Nanobody variants against a DUF3168 protein from Elizabethkingia

A site made of helix surface and adjoining loops, with mostly polar side chains and few hydrophobic ones, poses an awkward problem: a binder has to make up for the water it displaces, with little greasy surface to bury in return. Here that site belongs to a DUF3168 domain-containing protein from Elizabethkingia, and the binder is a 116-residue nanobody. All structures and binding changes come from computer prediction, with nothing measured at the bench.

Target sequence: MNSQQLNSVTYKILNKSSELVTTLGGSIYKGNFRPTDSLKDDICVNVLALTDRSPQIGIANINIYVADQKQTIYGKENNVPNYSRLSQLSDLVEKALNDGLTDPEFENIGFSILENRDFQNEGNTRPEHYQNIRVQYIIT

Starting nanobody: QLQLVESGGGLVQAGGSMRLSCAASGTISDYIAGWHRQAPGKQRELVAKIGKYGSYYDDSVKGRFTISRDNTKNTVYLQMNSLKVEDTAVYYCAAYSSTSGEFDYWGQGTQVTVSS

Predicted complex (target, then binder):
Amino acid sequence: MNSQQLNSVTYKILNKSSELVTTLGGSIYKGNFRPTDSLKDDICVNVLALTDRSPQIGIANINIYVADQKQTIYGKENNVPNYSRLSQLSDLVEKALNDGLTDPEFENIGFSILENRDFQNEGNTRPEHYQNIRVQYIIT
Amino acid sequence: QLQLVESGGGLVQAGGSMRLSCAASGTISDYIAGWHRQAPGKQRELVAKIGKYGSYYDDSVKGRFTISRDNTKNTVYLQMNSLKVEDTAVYYCAAYSSTSGEFDYWGQGTQVTVSS
């Protein structure tokens, strides 16, 4: 399997989750195809590394982009992470990945979550944060 | 191939209500169904979508619009309440394919005009 095929596997697993796709509002993208002017909550999937020999070990990011909330602190409006929305979408992504473990189409692929943390996204015109879910794949 | 036909559009006064219907030629419950709209000179935008376990609404219509479906009639509805002039658009029914990751099936659209 090459890295683009693994990226497509992740994309397909997420898109099979009706609850995730319905809840997301925006789109699931592979790699760098998310527009920098998107006003939607979107997901990007990107394979960072994939070994050449069996069993292959893969590392990917699943990034969930969510608009910031406005909060008044000492009479001034601030942009703060929407932790509730980030958590909701992160849980749905994790559920979709776990459902993929029992799907016969992906029987040769194992997953484990290595990291799950949030970051401010400085590269988009919308004030937003993203949840980074880093996934390790084992491919037999 | 899934075919979608919208009905129920027309002219309505601001503050009024209207229900759009979308008849599907196949089993609509196999899809995430959605309503999109396109105002003159603007890009088409998602209004609402409904899947197996829930629904989603754009912030501009939340609390005013309700998406629903009747799986026995293969029909999707958009109940629009408290209509505003800004809601004036062509409304399209659409169905999402998990295989492509996109809304692949589209109706022809129905005009909704909200007058003040």
């Amino acid at each position: 399997m090459n890295s683009q095929q693994l990226n497509s596997v992740t994309y397909k697993i997420l898109n099979k989750s009706s609850e995730l796709v319905t809840t997301l509002g925006g789109s699931i993208y592979k790699g760098n195809f998310r527009p920098t002017d998107s006003l939607k909550d979107d997901i990007c999937v990107n394979v960072l590394a994939l070994t050449d020999r069996s069993p292959q070990i893969g590392i990917a990011n699943i990034n969930i982009y969510v608009a910031d909330q406005k909060q008044t602190i000492y009479g001034k409006e601030n942009n703060v992470p929407n932790y509730s929305r980030l958590s909701q979408l992160s849980d749905l992504v994790e559920k979709a990945l776990n459902d993929g473990l029992t799907d016969p189409e992906f029987e040769n692929i194992g997953f484990s979550i290595l990291e799950n943390r949030d970051f401010q996204n400085e590269g988009n015109t919308r004030p937003e944060h993203y949840q980074n879910i880093r996934v390790q794949y084992i491919i037999t | 191939q899934l075919q979608l036909v919208e009905s129920g559009g027309g002219l309505v006064q601001a503050g009024g209500s209207m229900r759009l219907s979308c008849a599907a030629s196949g089993t609509i419950s196999d899809y995430i169904a959605g309503w999109h709209r396109q105002a003159p000179g603007k890009q088409r935008e998602l209004v609402a979508k409904i899947g197996k376990y829930g629904s989603y609404y754009d912030d501009s219509v939340k609390g005013r619009f309700t998406i629903s479906r009747d799986n026995t009639k293969n029909t999707v509805y958009l109940q629009m309440n408290s209509l505003k002039v800004e809601d004036t658009a062509v409304y399209y029914c659409a169905a999402y394919s998990s295989t492509s990751g996109e809304f692949d099936y589209w109706g022809q659209g129905t005009q909704v005009t909200v007058s003040s």

Numbering is sequential along each chain, not by an antibody scheme. At the start, the binder's I32 in CDR1 rests on target S18 and V21. In CDR2, K49 and the backbone of K52 hydrogen-bond to the target while Y53 and Y56 lie against it, and CDR3 makes contact through Y96 and S100. Each round alters the best design so far, called the parent, and is compared with it.

Round 1. The replacement S55->T adds a methyl group to a CDR2 serine that only grazes target T22. It is predicted to weaken binding and is dropped. The variant has no reliable placement, and so faint an original contact does not explain the loss.

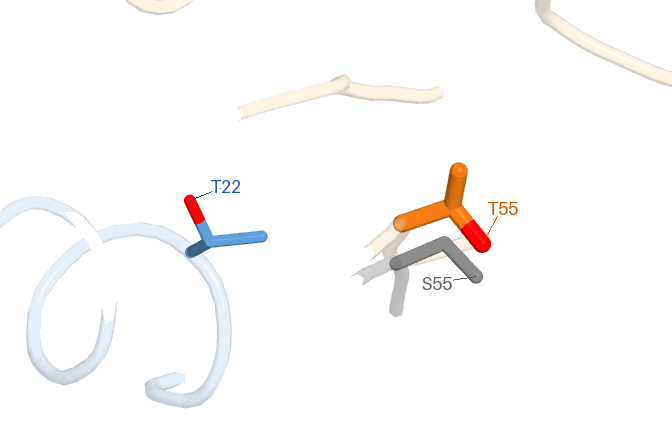
S55->T beside target T22, with the old side chain in gray, the new one in orange and the target in blue. In every panel, a dashed line is a polar contact in that particular model; the discussion ignores those that don't recur across predictions.

Round 2. S98->L puts leucine in CDR3, where the serine brushes target N15 and K16. The variant is predicted to bind more weakly, so the parent stays. Its contacts are uncertain, but the loop as it stands in this parent may have trouble accommodating the larger side chain.

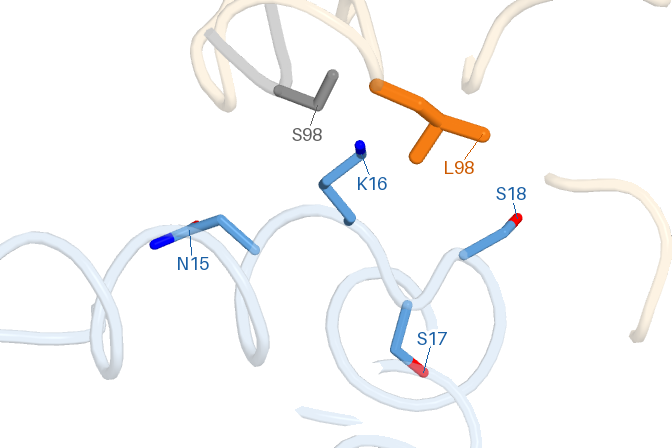
S98->L with target N15, K16, S17 and S18.

Round 3. Y57->A removes a CDR2 ring that has no consistent contact with the target. Predicted binding is essentially unchanged, and the parent is retained. Alanine makes no steady contact either, which suggests that this position lies outside the working interface.

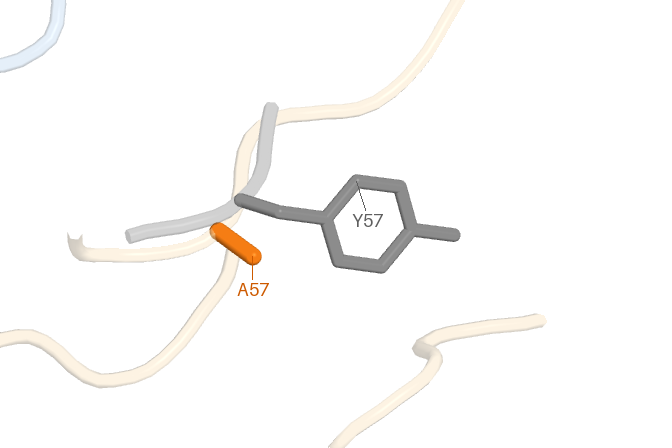
Y57->A, with no target residue near enough to be drawn.

Round 4. Y96->N and S100->T come together in CDR3. The tyrosine hydrogen-bonds to target N15 and leans on V21, while the serine's backbone hydrogen-bonds to target Y11. The pair is predicted to weaken binding greatly and is discarded. No trustworthy complex emerges. Asparagine probably lacks the reach and surface of the ring, but the blame cannot be divided between the replacements.

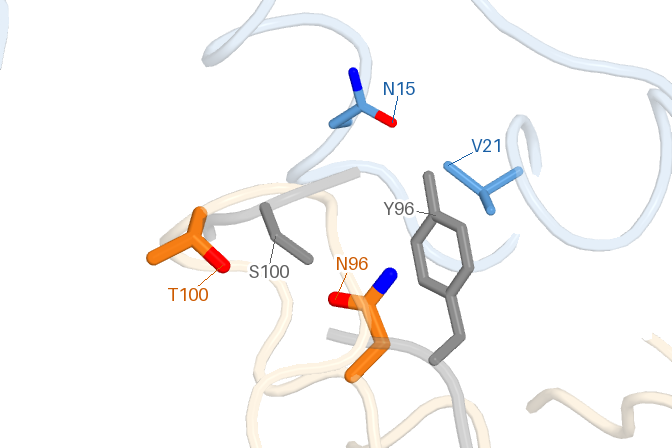
Y96->N and S100->T with target N15 and V21.

Round 5. Y96->R changes only the tyrosine that spans target N15 and V21. This variant is predicted to bind far more weakly, and Y96 stays. The arginine cannot be placed with confidence. Length and hydrogen-bond donors are apparently no substitute for a rigid ring that covers a valine while presenting a hydroxyl.

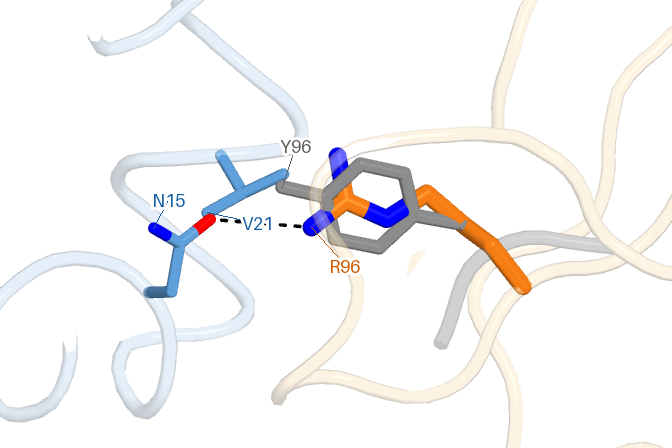
Y96->R with target N15 and V21.

Round 6. S100->L replaces the serine whose main chain bonds to target Y11. Binding is predicted to weaken sharply, leaving the parent in place. The new contacts are unresolved. Since leucine has the same backbone groups, the likelier trouble is that its bulk crowds the interface or reshapes CDR3.

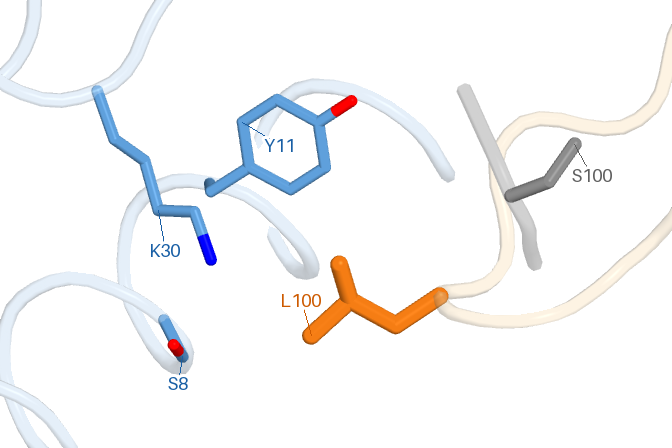
S100->L laid onto the parent's pose, with target S8, Y11 and K30.

Round 7. I32->L exchanges the CDR1 residue resting on target S18 and V21 for its isomer. The replacement is predicted to weaken binding severely and is rejected. The model settles on no clear arrangement. With size and hydrophobicity nearly constant, the position of the branch seems to matter.

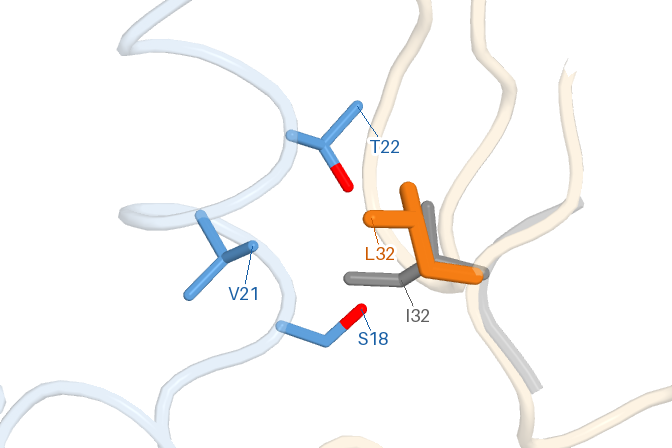
I32->L laid onto the parent's pose, with target S18, V21 and T22.

Round 8. Y56->R replaces the CDR2 ring lying against target G25. The result is predicted to bind much more weakly, so the tyrosine remains. There is no dependable geometry for the variant. Glycine leaves the target's main chain exposed, and an aromatic face plausibly covers it better than a flexible, charged chain.

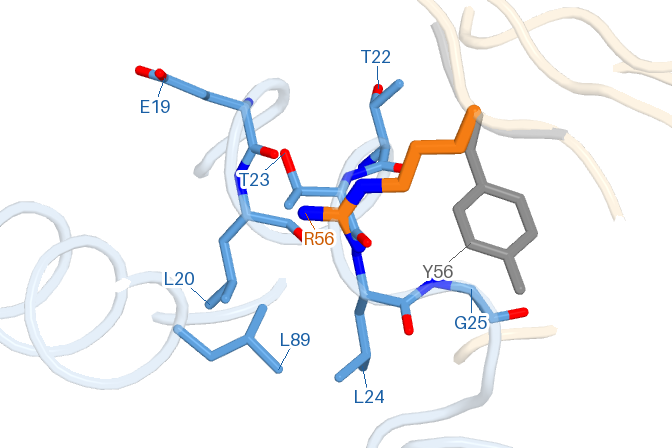
Y56->R laid onto the parent's pose, with target residues including T22, T23, L24 and G25.

Round 9. I32->T puts a smaller, polar residue at the contact with target S18 and V21. A large loss of binding is predicted, and the parent stands. The variant's position is uncertain. Threonine keeps the beta branch and leucine kept the hydrophobic bulk, so this spot appears to need both.

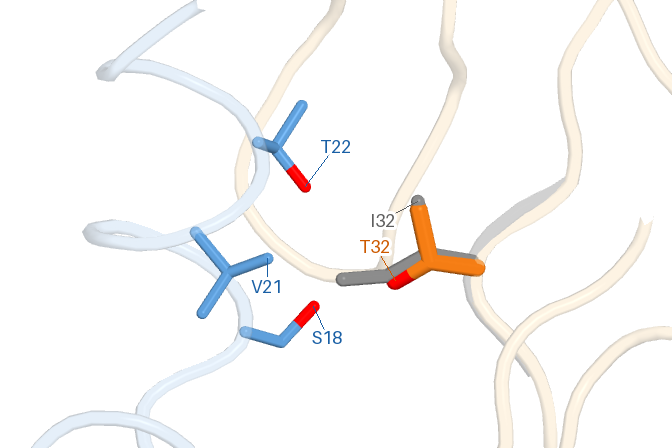
I32->T laid onto the parent's pose, with target S18, V21 and T22.

Round 10. S55->R and G101->N enlarge residues at the margin, the serine skimming target T22 and the CDR3 glycine skimming target Y11 and N15. Together they are predicted to weaken binding greatly, and neither is kept. No convincing pose results. Crowding by arginine or lost glycine flexibility could be responsible, and this round cannot separate them.

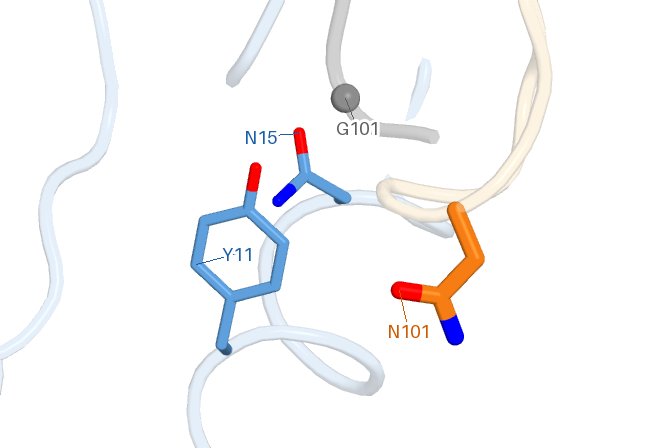
G101->N laid onto the parent's pose, with target Y11 and N15.

Round 11. T99->G strips the side chain from a CDR3 residue with no lasting target contact. The variant is predicted to bind far more tightly and becomes the parent. G99 makes a backbone-to-backbone hydrogen bond with target N15, and binder Y96 gains a bond to the backbone of that same asparagine, while binder S100 loses its bond to target Y11. Glycine probably lets the loop adopt a shape that threonine disfavors, bringing the main chains together.

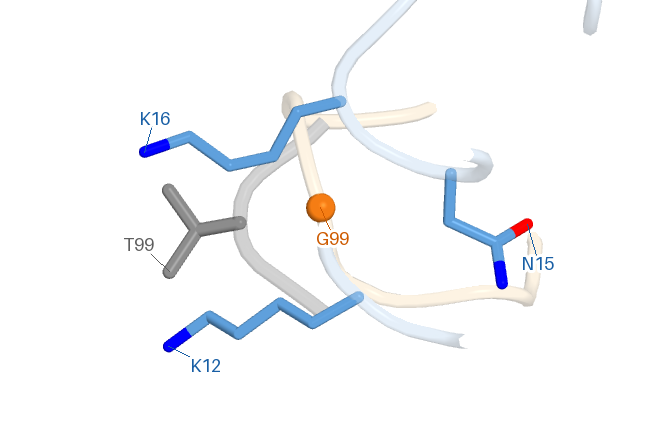
T99->G with target K12, N15 and K16, the old binder laid onto the new pose.

Round 12. S98->Y replaces a serine that, in this parent, hydrogen-bonds to the backbone of target K16. It is predicted to weaken binding and is not carried forward. The tyrosine lies against target S18 and hydrogen-bonds to it. Those contacts apparently do not repay the lost backbone bond or the cost of fitting a ring.

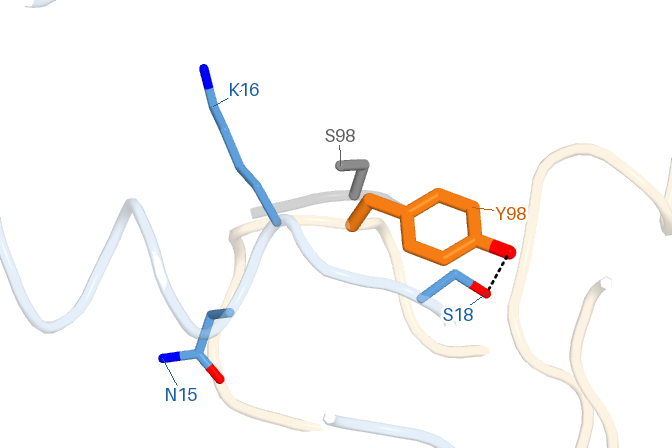
S98->Y with target N15, K16 and S18.

Round 13. Y53->D puts an acid in CDR2, where the ring rests against target E19. This replacement is predicted to strengthen binding and joins G99 in the parent. The aspartate still touches E19, placing like charges close together. That should be unfavorable, so the contacts do not explain the gain.

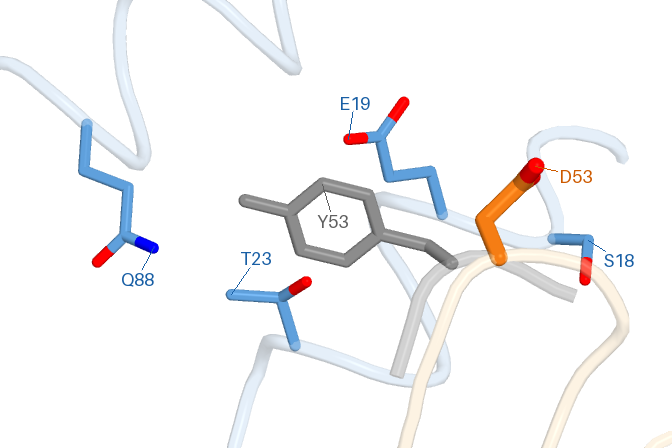
Y53->D with target S18, E19, T23 and Q88.

Round 14. G54->T adds a side chain to a CDR2 glycine that scarcely reaches target T22. Predicted binding stays about level, and the parent keeps its glycine. The threonine settles against T22, but binder D53 no longer packs against target E19, and the parent's salt bridge from binder D58 to target K40 is lost. The gain and losses may cancel.

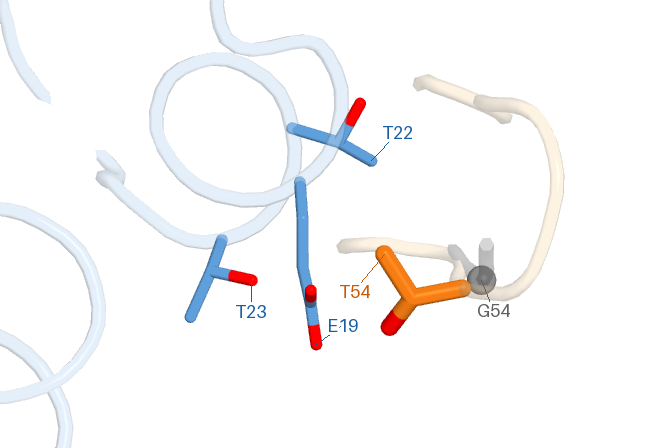
G54->T with target E19, T22 and T23.

Round 15. I50->K introduces a charge at a CDR2 position in marginal contact with target T22. The variant is predicted to bind about as well as the parent, which is retained. Lysine is just as peripheral, and binder D53 loses both its packing and its charge opposition with target E19. Neither position 50 nor that acid pairing seems to contribute much overall.

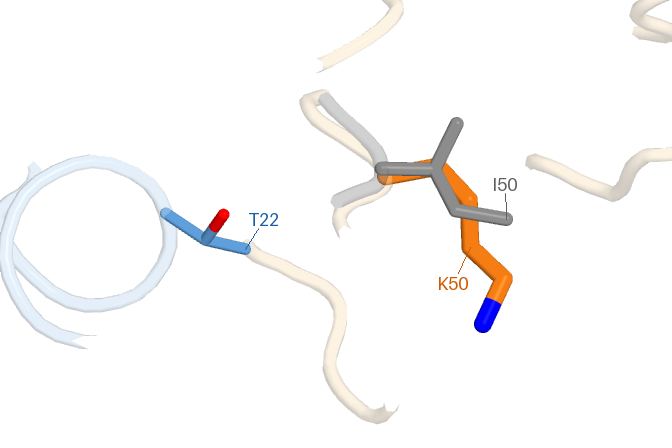
I50->K with target T22.

Round 16. K49->S shortens a lysine that now hydrogen-bonds to the backbone of target V21 and L24 and lies across T22. The replacement is predicted to weaken binding drastically, so K49 stays. The variant cannot be docked reliably. Serine is presumably too short to reach those carbonyl oxygens or cover the threonine.

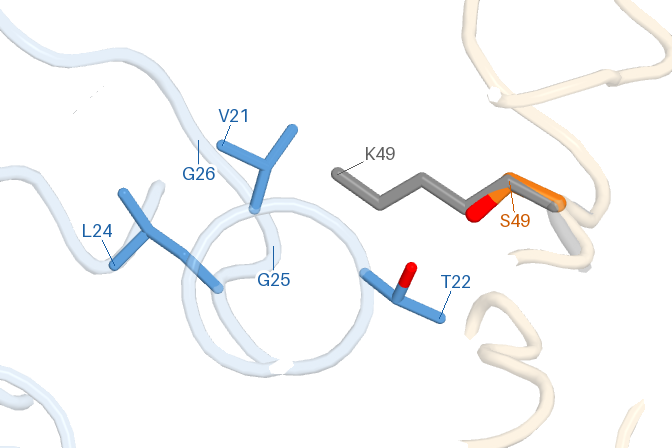
K49->S laid onto the parent's pose, with target V21, T22, L24, G25 and G26.

Round 17. K49->H offers an imidazole in place of the same lysine contacts with target V21, T22 and L24. Much weaker binding is predicted, and the parent is unchanged. No well-defined interface remains to inspect. Histidine can donate hydrogen bonds, but being shorter, stiffer and mostly neutral, it probably cannot engage the carbonyls as an ammonium group does.

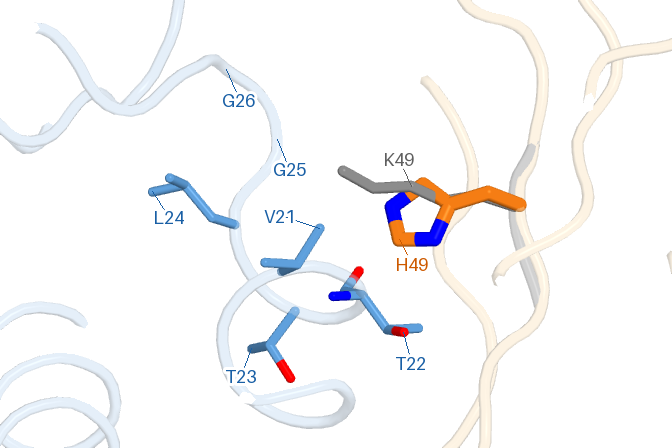
K49->H laid onto the parent's pose, with target V21 through G26.

Round 18. G54->T and S98->L are combined in a parent where the glycine just brushes target T22 and the serine only grazes target N15 and K16. The variant is predicted to bind more tightly, and both replacements are kept. T54 sits against target T22, and L98 against target K16 and S18. The backbone of binder K52 regains its hydrogen bond to target S18, while binder D53 loses its packing on target E19. Added packing is a plausible cause, but neither replacement can take the credit: G54->T alone was neutral, and S98->L was tested alone only in the starting design, where it was unfavorable.

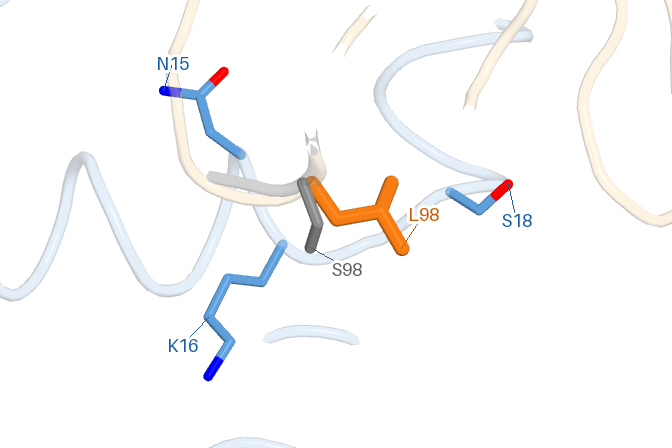
S98->L with target N15, K16 and S18.

The best design overall is this last variant, carrying Y53->D, G54->T, S98->L and T99->G. It is predicted to bind far more tightly than the start, with a confidently modelled interface.

Final nanobody: QLQLVESGGGLVQAGGSMRLSCAASGTISDYIAGWHRQAPGKQRELVAKIGKDTSYYDDSVKGRFTISRDNTKNTVYLQMNSLKVEDTAVYYCAAYSLGSGEFDYWGQGTQVTVSS

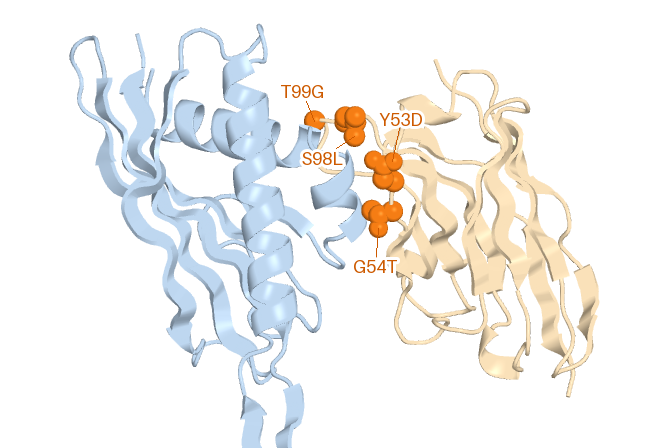
The final complex, with the target in pale blue, the binder in pale orange and side chains that differ from the start as orange spheres.

Against this target, the predictions favor a binder that hydrogen-bonds to exposed main chain and fits closely over small side chains. On the binder, that means a long, charged donor, K49, for the backbone of target V21 and L24, and a beta-branched hydrophobe, I32, on target S18 and V21. It also means aromatic rings, with Y56 over target G25 and Y96 joining target N15 to V21. Glycine at binder position 99, whose backbone pairs with target N15, gives the largest predicted gain.

Around that core, the predictions favor binder D53, for reasons the contacts leave open, and T54 together with L98 to cover target T22, K16 and S18. Binder K52 and D58 add polar links to target S18 and K40, though neither was varied. The predictions argue against replacing the core residues, even with an isomer, against tyrosine at 98 or leucine at 100, and against enlarging S55. They also suggest that a replacement at the rim should be judged in context, since one that is unfavorable in one parent can belong to a better design later.